The target is the flavoprotein MioC from Alphaproteobacteria.

Target sequence: MNIHFLYGTVSGTAEMLCDSLKDDLGDAHDCQISSLDEVEPGEFDADTLYILVSATYGSGQLPDNAQPFLDTLERDKPDLSSVRFAIFGLGDRSFGPTFANGSQTLLTGMLACNAQQIGERGIHDASSDDFPQDIALPWLKDILVKAAA

Starting minibinder sequence: NKLRELRLKSIRNTFLFTPRYYEKKFKIKLSKEKVEELIEKAMEEVKLDPFISEDFVKAAEVLFSLLSKVVEESR

Predicted complex (target, then binder):
Amino acid sequence: MNIHFLYGTVSGTAEMLCDSLKDDLGDAHDCQISSLDEVEPGEFDADTLYILVSATYGSGQLPDNAQPFLDTLERDKPDLSSVRFAIFGLGDRSFGPTFANGSQTLLTGMLACNAQQIGERGIHDASSDDFPQDIALPWLKDILVKAAA
Amino acid sequence: NKLRELRLKSIRNTFLFTPRYYEKKFKIKLSKEKVEELIEKAMEEVKLDPFISEDFVKAAEVLFSLLSKVVEESR
Repeated sequence: MNIHFLYGTVSGTAEMLCDSLKDDLGDAHDCQISSLDEVEPGEFDADTLYILVSATYGSGQLPDNAQPFLDTLERDKPDLSSVRFAIFGLGDRSFGPTFANGSQTLLTGMLACNAQQIGERGIHDASSDDFPQDIALPWLKDILVKAAA
Repeated sequence: NKLRELRLKSIRNTFLFTPRYYEKKFKIKLSKEKVEELIEKAMEEVKLDPFISEDFVKAAEVLFSLLSKVVEESR
């Protein structure tokens, strides 16, 4: 399966997580990783599963490298109805109501363009004792099962 | 206060991921004490205020630099 990880990051955690997930999948899949500011959503294709991984900055904002992607979705309103994606959020419950809002904002933007969400949004909470990989990998494996069905 | 302690916990938890990633990526082993030393050094260098998002970003950058040096010296 062709898998394209797309990250929005503040401190590098989302990028490192994507790299760790790609390494854990190994040769079973054709994986690539890009920053969200390196891609054009209008060029997404039906044969690739897009895995969005986004941090949250400050009081619930998107990372700077993710904002151009959202701006393009809102400006161009591409028809993504043939595009399959899943989304994983990095957040911190100590921020209260804005917890993990970065990934929620991206999710809303993708759905507004009719993209097909596989499974549910995954979330890691920095206030927990869990490492991001230990939450994200089981989630991703479930997403891949669902995408193959 | 309570909120400050919660944010410091979250920041330290986030910073623990970086050396774990480096251990796997570069096939090195870091003692718990060394990991804590590098994190403390990064946070102290920028005089991290847990309520200032820019301090978090700067500390993360310092931690990457410190870990890169550890990897370089282990070769």

The structures here are computed rather than measured, so every effect on binding is a prediction.

How is Ser10→Asn in the binder predicted to change binding? Ser10, in helix 1, hydrogen-bonds to target Asp92 and rests against Ala126.

Result: It sharply erodes predicted binding, and the starting design remains the current lead. Asn10 still bonds to Asp92, but binder Lys9 and Asn13 lose hydrogen bonds to the target backbone at Ser127 and Ala126. The larger side chain probably nudges the helix away from this loop.

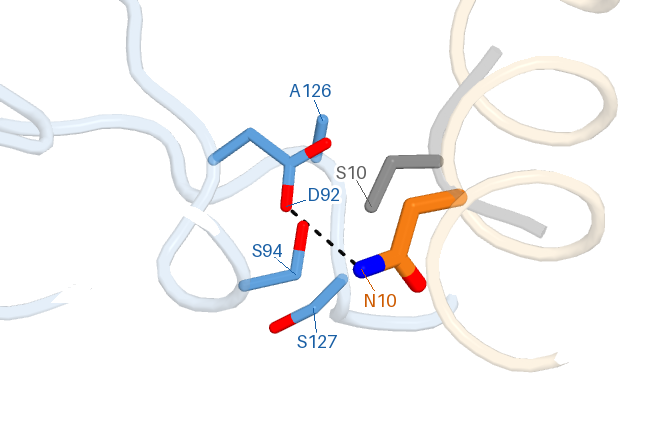
Ser10→Asn near target Asp92, Ala126 and Ser127, with the old side chain gray, the new one orange and target residues blue. Here and below, any dashes link polar atoms that lie close in one sampled model; some don't hold up in repeat predictions, and the text doesn't count them.

Would you expect Thr18→Ser to loosen the binder's hold? Thr18, in helix 1, lies against target Met16.

Result: Yes, the predicted hold loosens greatly, and the variant cannot be placed reliably on the target. Serine lacks threonine's methyl group, which may provide useful nonpolar contact with the methionine.

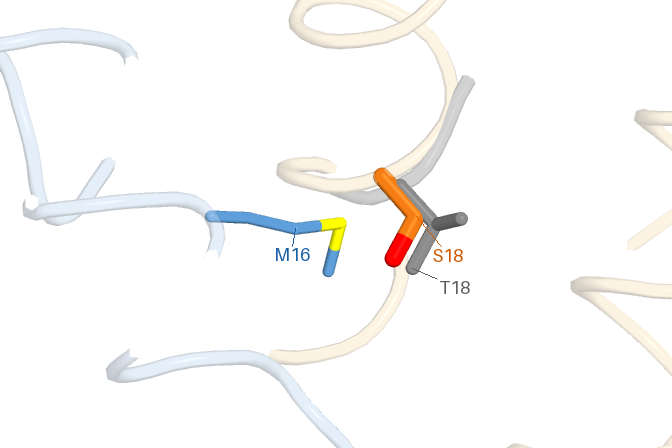
Thr18→Ser beside target Met16.

Is Arg7→Glu/Lys25→Leu predicted to bind more tightly or more loosely than the current lead? In helix 1, Arg7 leans on target Phe95 and Lys25 forms a salt bridge with target Asp19.

Result: Far more loosely, by prediction, with no dependable bound structure. Removing positive charges and adding a negative one plausibly suits this acidic surface poorly, though the two mutations cannot be judged separately.

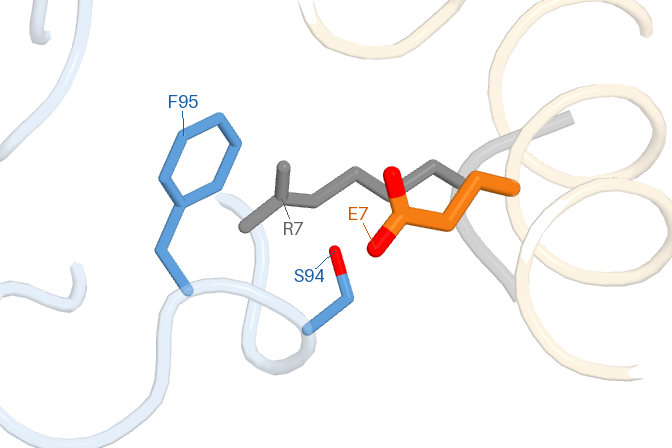
Arg7→Glu near target Ser94 and Phe95, with the variant overlaid on the earlier design's pose.

Is Thr18→Ala, at the helix 1 position touching target Met16, expected to be a stronger or weaker binder than the current lead?

Result: Weaker in the model, though less drastically than with serine. Ala18 still reaches Met16. Threonine's branched shape seems to fit best, and alanine may outdo serine by being less polar and more helix-friendly.

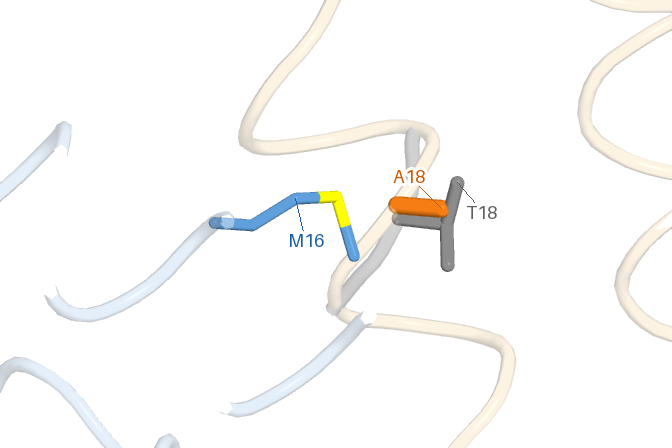
Thr18→Ala beside target Met16.

With Ser53→Ala, is modelled binding tightened or loosened? Ser53, in helix 3, sits against target Tyr57.

Result: Loosened, by the look of the prediction. Ala53 also touches Tyr57, so the contacts do not explain the decline. A polar side chain may be preferred here.

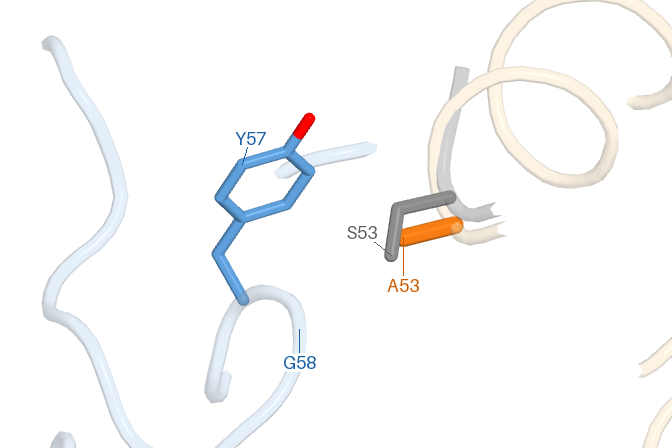
Ser53→Ala near target Tyr57 and Gly58.

If Phe17→Val/Lys25→Glu/Glu54→Gln were made, would computed binding suffer? In helix 1, Phe17 nestles among target Thr13, Met16, Leu17 and Pro132, and Lys25 pairs with target Asp19. Glu54, in helix 3, only grazes target Tyr57.

Result: Yes, predicted binding suffers badly, and the model finds no convincing placement. Valine is probably too small for the hydrophobic patch, and Glu25 could repel Asp19, but neither effect is isolated.

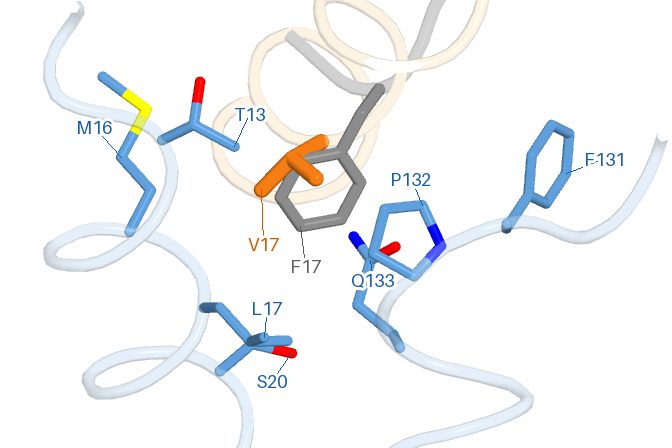
Phe17→Val among target Thr13, Met16, Leu17, Phe131 and Pro132.

How is Lys24→Arg expected to change binding? Lys24, in helix 1, has no lasting contact with the target.

Result: It boosts predicted binding, and this variant becomes the current lead. Arg24 forms a salt bridge with target Asp24. Arginine's longer reach and broad charged tip likely let it engage a carboxylate that lysine misses.

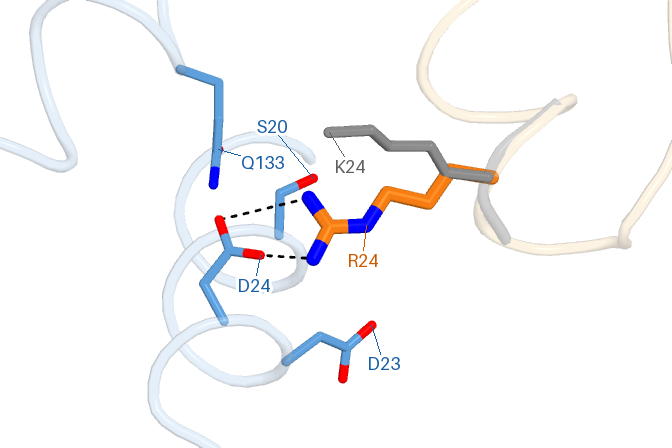
Lys24→Arg near target Asp23, Asp24 and Gln133.

Would you expect Leu16→Ala/Ser53→Asp to loosen the hold? Binder Leu16, in helix 1, touches target Phe131, while Ser53 touches target Tyr57.

Result: No, the predicted hold tightens, and both mutations join Arg24 in the current lead. Each new residue keeps its predecessor's partner. Binder Arg24 gains a hydrogen bond to target Gln133, while binder Phe64 loses touch with target Gly12. The smaller Ala16 may let the helix settle differently, or Asp53 may suit a polar site, but the credit cannot be divided.

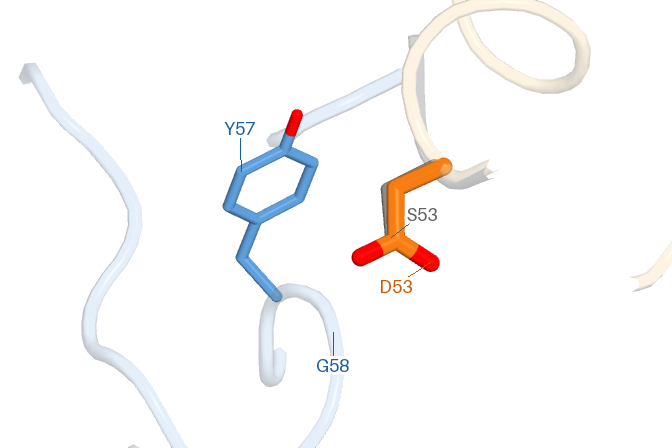
Ser53→Asp near target Tyr57 and Gly58.

Is Ala60→Gly predicted to bind more tightly or more loosely than the current lead? Ala60, in helix 3, rests on target Ser11.

Result: More loosely, the model suggests. Gly60 makes no persistent contact with the target. Besides removing a methyl group, glycine may make the helix less stable.

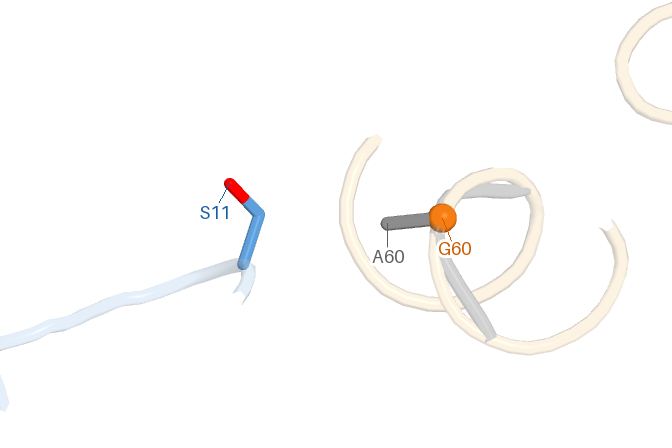
Ala60→Gly beside target Ser11.

Is Phe64→Lys modelled as a stronger or weaker binder than the current lead? Phe64, in helix 3, lies against target Met16.

Result: Neither; it is predicted to be about on par, and the lead keeps Phe64. Lys64 hydrogen-bonds to the backbone of target Ser11, while binder Arg24 loses its bond to target Gln133. The new polar contact may roughly offset what is given up.

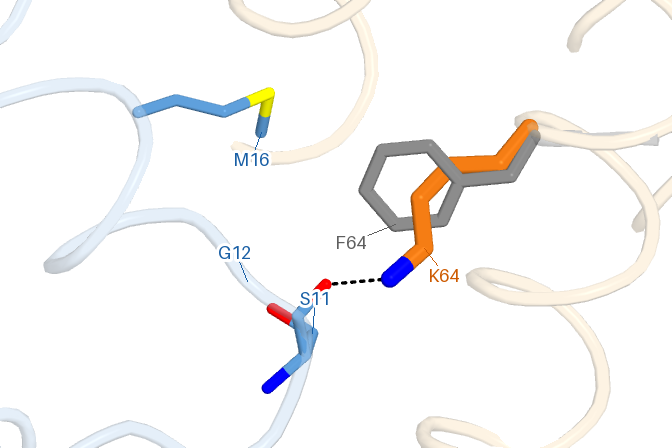
Phe64→Lys near target Ser11, Gly12 and Met16.

With Leu6→Glu/Arg24→Lys/Phe56→Tyr, is computed binding tightened or loosened? In helix 1, Leu6 brushes target Ser94, and Arg24 bonds to target Asp24 and Gln133. Phe56, in helix 3, covers target Val10 and Ser11.

Result: Greatly loosened, according to the prediction. Tyr56 adds a hydrogen bond to Ser11, but Glu6 has no stable contact and Lys24 hardly reaches arginine's partners. Binder Arg7 and Lys9 also lose hydrogen bonds to target Ser94 and Ser127. Undoing the helpful Arg24 probably accounts for part of the drop, and the other mutations' shares are unknown.

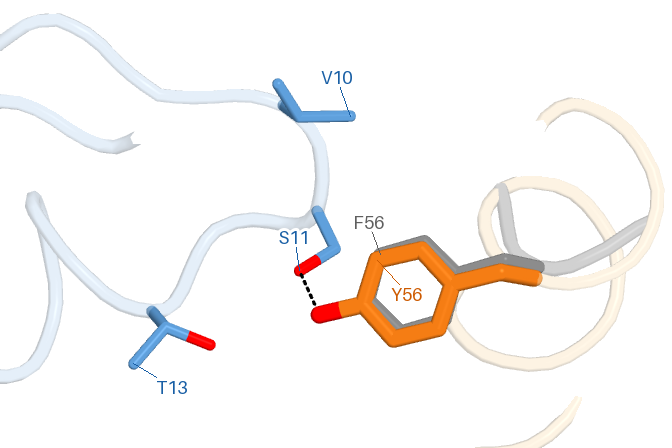
Phe56→Tyr near target Val10, Ser11 and Thr13.

If Thr14→Tyr/Tyr21→Phe were made, would predicted binding suffer? In helix 1, Thr14 skims target Ser11, Thr13 and Ala126. Tyr21 lies along target Met16 and Asp19 and hydrogen-bonds to the latter.

Result: Yes, computed binding falls steeply. Tyr14 presses on Ala126, and Phe21 leaves Asp19 for the patch around target Leu17, Phe131 and Pro132. Binder Phe17 loses target Thr13, and binder Arg7 loses its bond to target Ser94. The added bulk at 14, the missing hydroxyl at 21, or both may shift the helix.

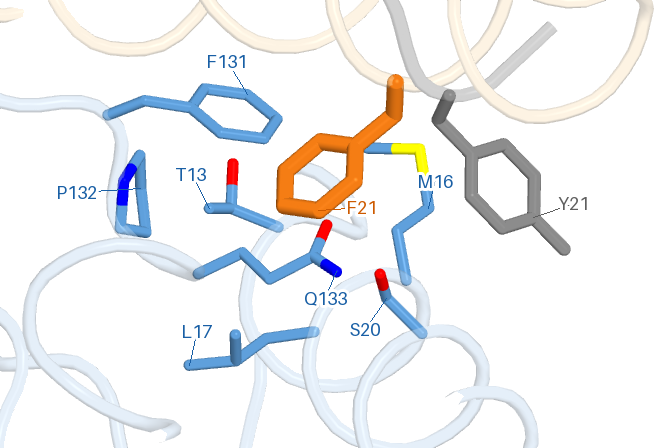
Tyr21→Phe near target Met16, Leu17, Ser20, Phe131 and Pro132.

How does Tyr21→His change modelled binding? In the current lead, Tyr21 touches target Met16 and offers its hydroxyl to target Asp19.

Result: It erodes predicted binding. His21 touches both residues but makes no hydrogen bond, and a new contact between binder Phe17 and target Gln133 does not compensate. Tyrosine's length and hydroxyl appear to be what secures Asp19.

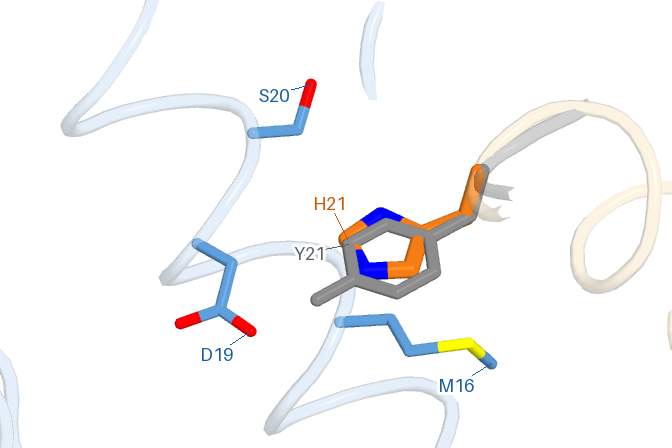
Tyr21→His near target Met16, Asp19 and Ser20.

Would you expect Lys9→Phe/Asp53→Gly to loosen the hold? Lys9, in helix 1, bonds to the backbone of target Ser127 and forms a salt bridge with Asp129. Asp53, in helix 3, meets target Tyr57.

Result: Yes, the modelled hold loosens a great deal. Phe9 and Gly53 make only glancing contacts, and binder Arg24 loses its bond to target Gln133. Phenylalanine cannot supply lysine's charge or hydrogen bond, and glycine may loosen helix 3, so either could be responsible.

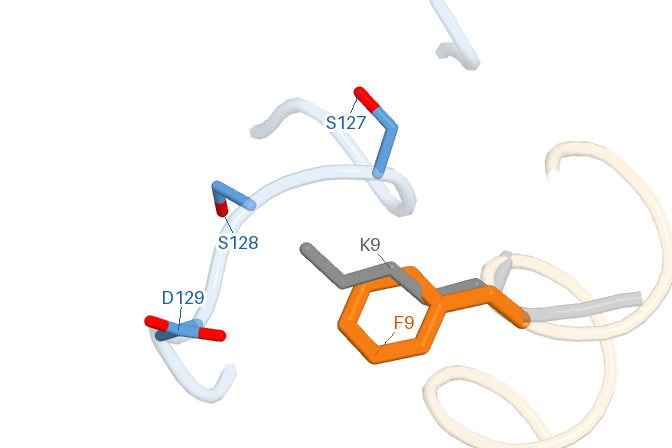
Lys9→Phe near target Ser127, Ser128 and Asp129.

Is Asn13→Leu/Glu54→Ile predicted to bind more tightly or more loosely than the current lead? Asn13, in helix 1, hydrogen-bonds to the backbone of target Ala126 and Ser128. Glu54, in helix 3, has only a faint contact with target Tyr57.

Result: Much more loosely, by prediction, and the bound arrangement is uncertain. Leucine cannot satisfy those backbone groups, making it the likelier cause, although a cost from Ile54 is not excluded.

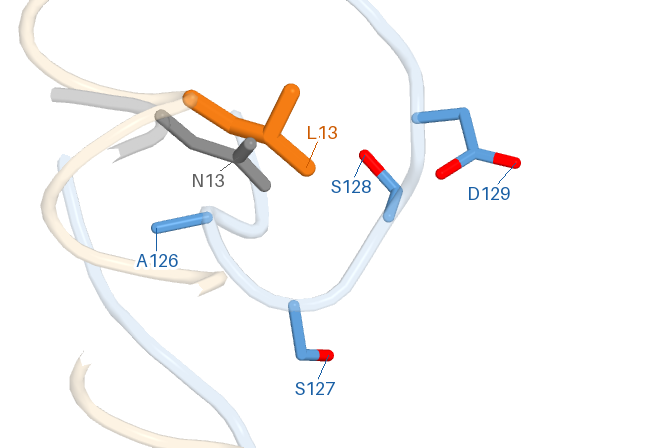
Asn13→Leu beside the target loop from Ala126 to Asp129.

Is Pro19→Ala/Arg20→Leu/Phe64→Lys expected to be a stronger or weaker binder than the current lead? In helix 1, Pro19 has no regular target contact and Arg20 lies on target Phe131. Phe64, in helix 3, touches target Met16.

Result: Stronger in the prediction, and all three mutations are carried forward. Ala19 stays clear of the target, Leu20 rests on Phe131, and Lys64 again bonds to the backbone of target Ser11. Binder Leu3 and Leu6 gain contacts with target Ser94 and Ser127, respectively, while binder Ala60 loses Ser11. Since Lys64 alone was neutral, the gain probably involves the other mutations: alanine may regularize the helix, and leucine offers the aromatic ring a nonpolar partner.

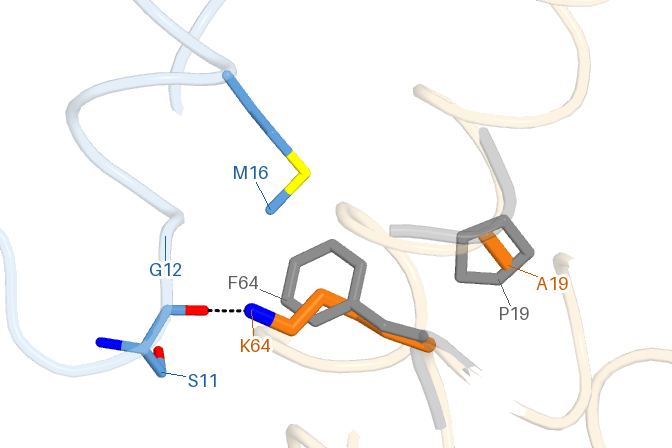
Phe64→Lys and Pro19→Ala, with target Ser11, Gly12 and Met16.

This variant is the best overall and is predicted to bind far better than the start, with a confidently modelled interface. It carries Leu16→Ala/Pro19→Ala/Arg20→Leu/Lys24→Arg/Ser53→Asp/Phe64→Lys.

Final sequence: NKLRELRLKSIRNTFAFTALYYERKFKIKLSKEKVEELIEKAMEEVKLDPFIDEDFVKAAEVLKSLLSKVVEESR

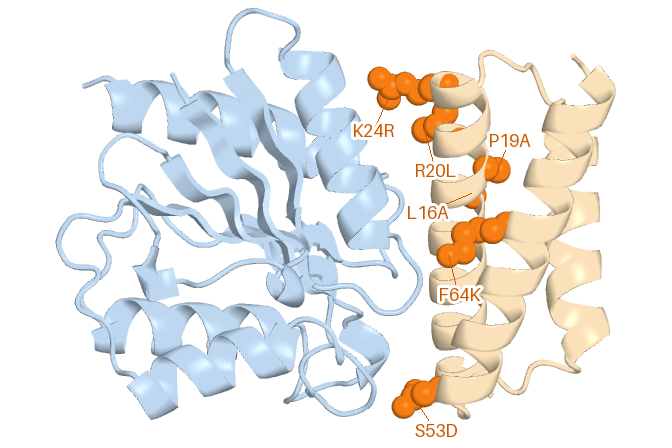
The final complex, with the target pale blue, the binder pale orange and side chains that differ from the start as orange spheres.

What does this target want from a binder? The predictions favor an interface carried mainly by helix 1, with a nonpolar center. Binder Phe17 fills the patch formed by target Thr13, Met16, Leu17, Phe131 and Pro132, and Thr18 fits against target Met16. Ala16 and Leu20 flank target Phe131, and Ala19 may support the helix, though these arrived only in combinations.

Around that center, the predictions favor well-fitted polar groups: a small Ser10 for target Asp92, Asn13 for the backbone of target Ala126 and Ser128, and Tyr21's hydroxyl for target Asp19. Positive side chains suit the acidic rim, with binder Lys9, Arg24 and Lys25 meeting target Asp129, Asp24 and Asp19, respectively, while binder Arg7 engages target Ser94 and Phe95. On helix 3, the favored design has a polar residue at 53 beside target Tyr57, Phe56 against target Ser11 and alanine at 60, with position 64 accepting phenylalanine or lysine.

The single mutations argue against enlarging Ser10, shrinking Thr18, shortening Tyr21, or placing alanine at 53 or glycine at 60. With less certainty, the combined variants argue against shrinking Phe17, adding bulk at 14, replacing Asn13 with a nonpolar residue, or stripping the positive charges at 7, 9 and 25.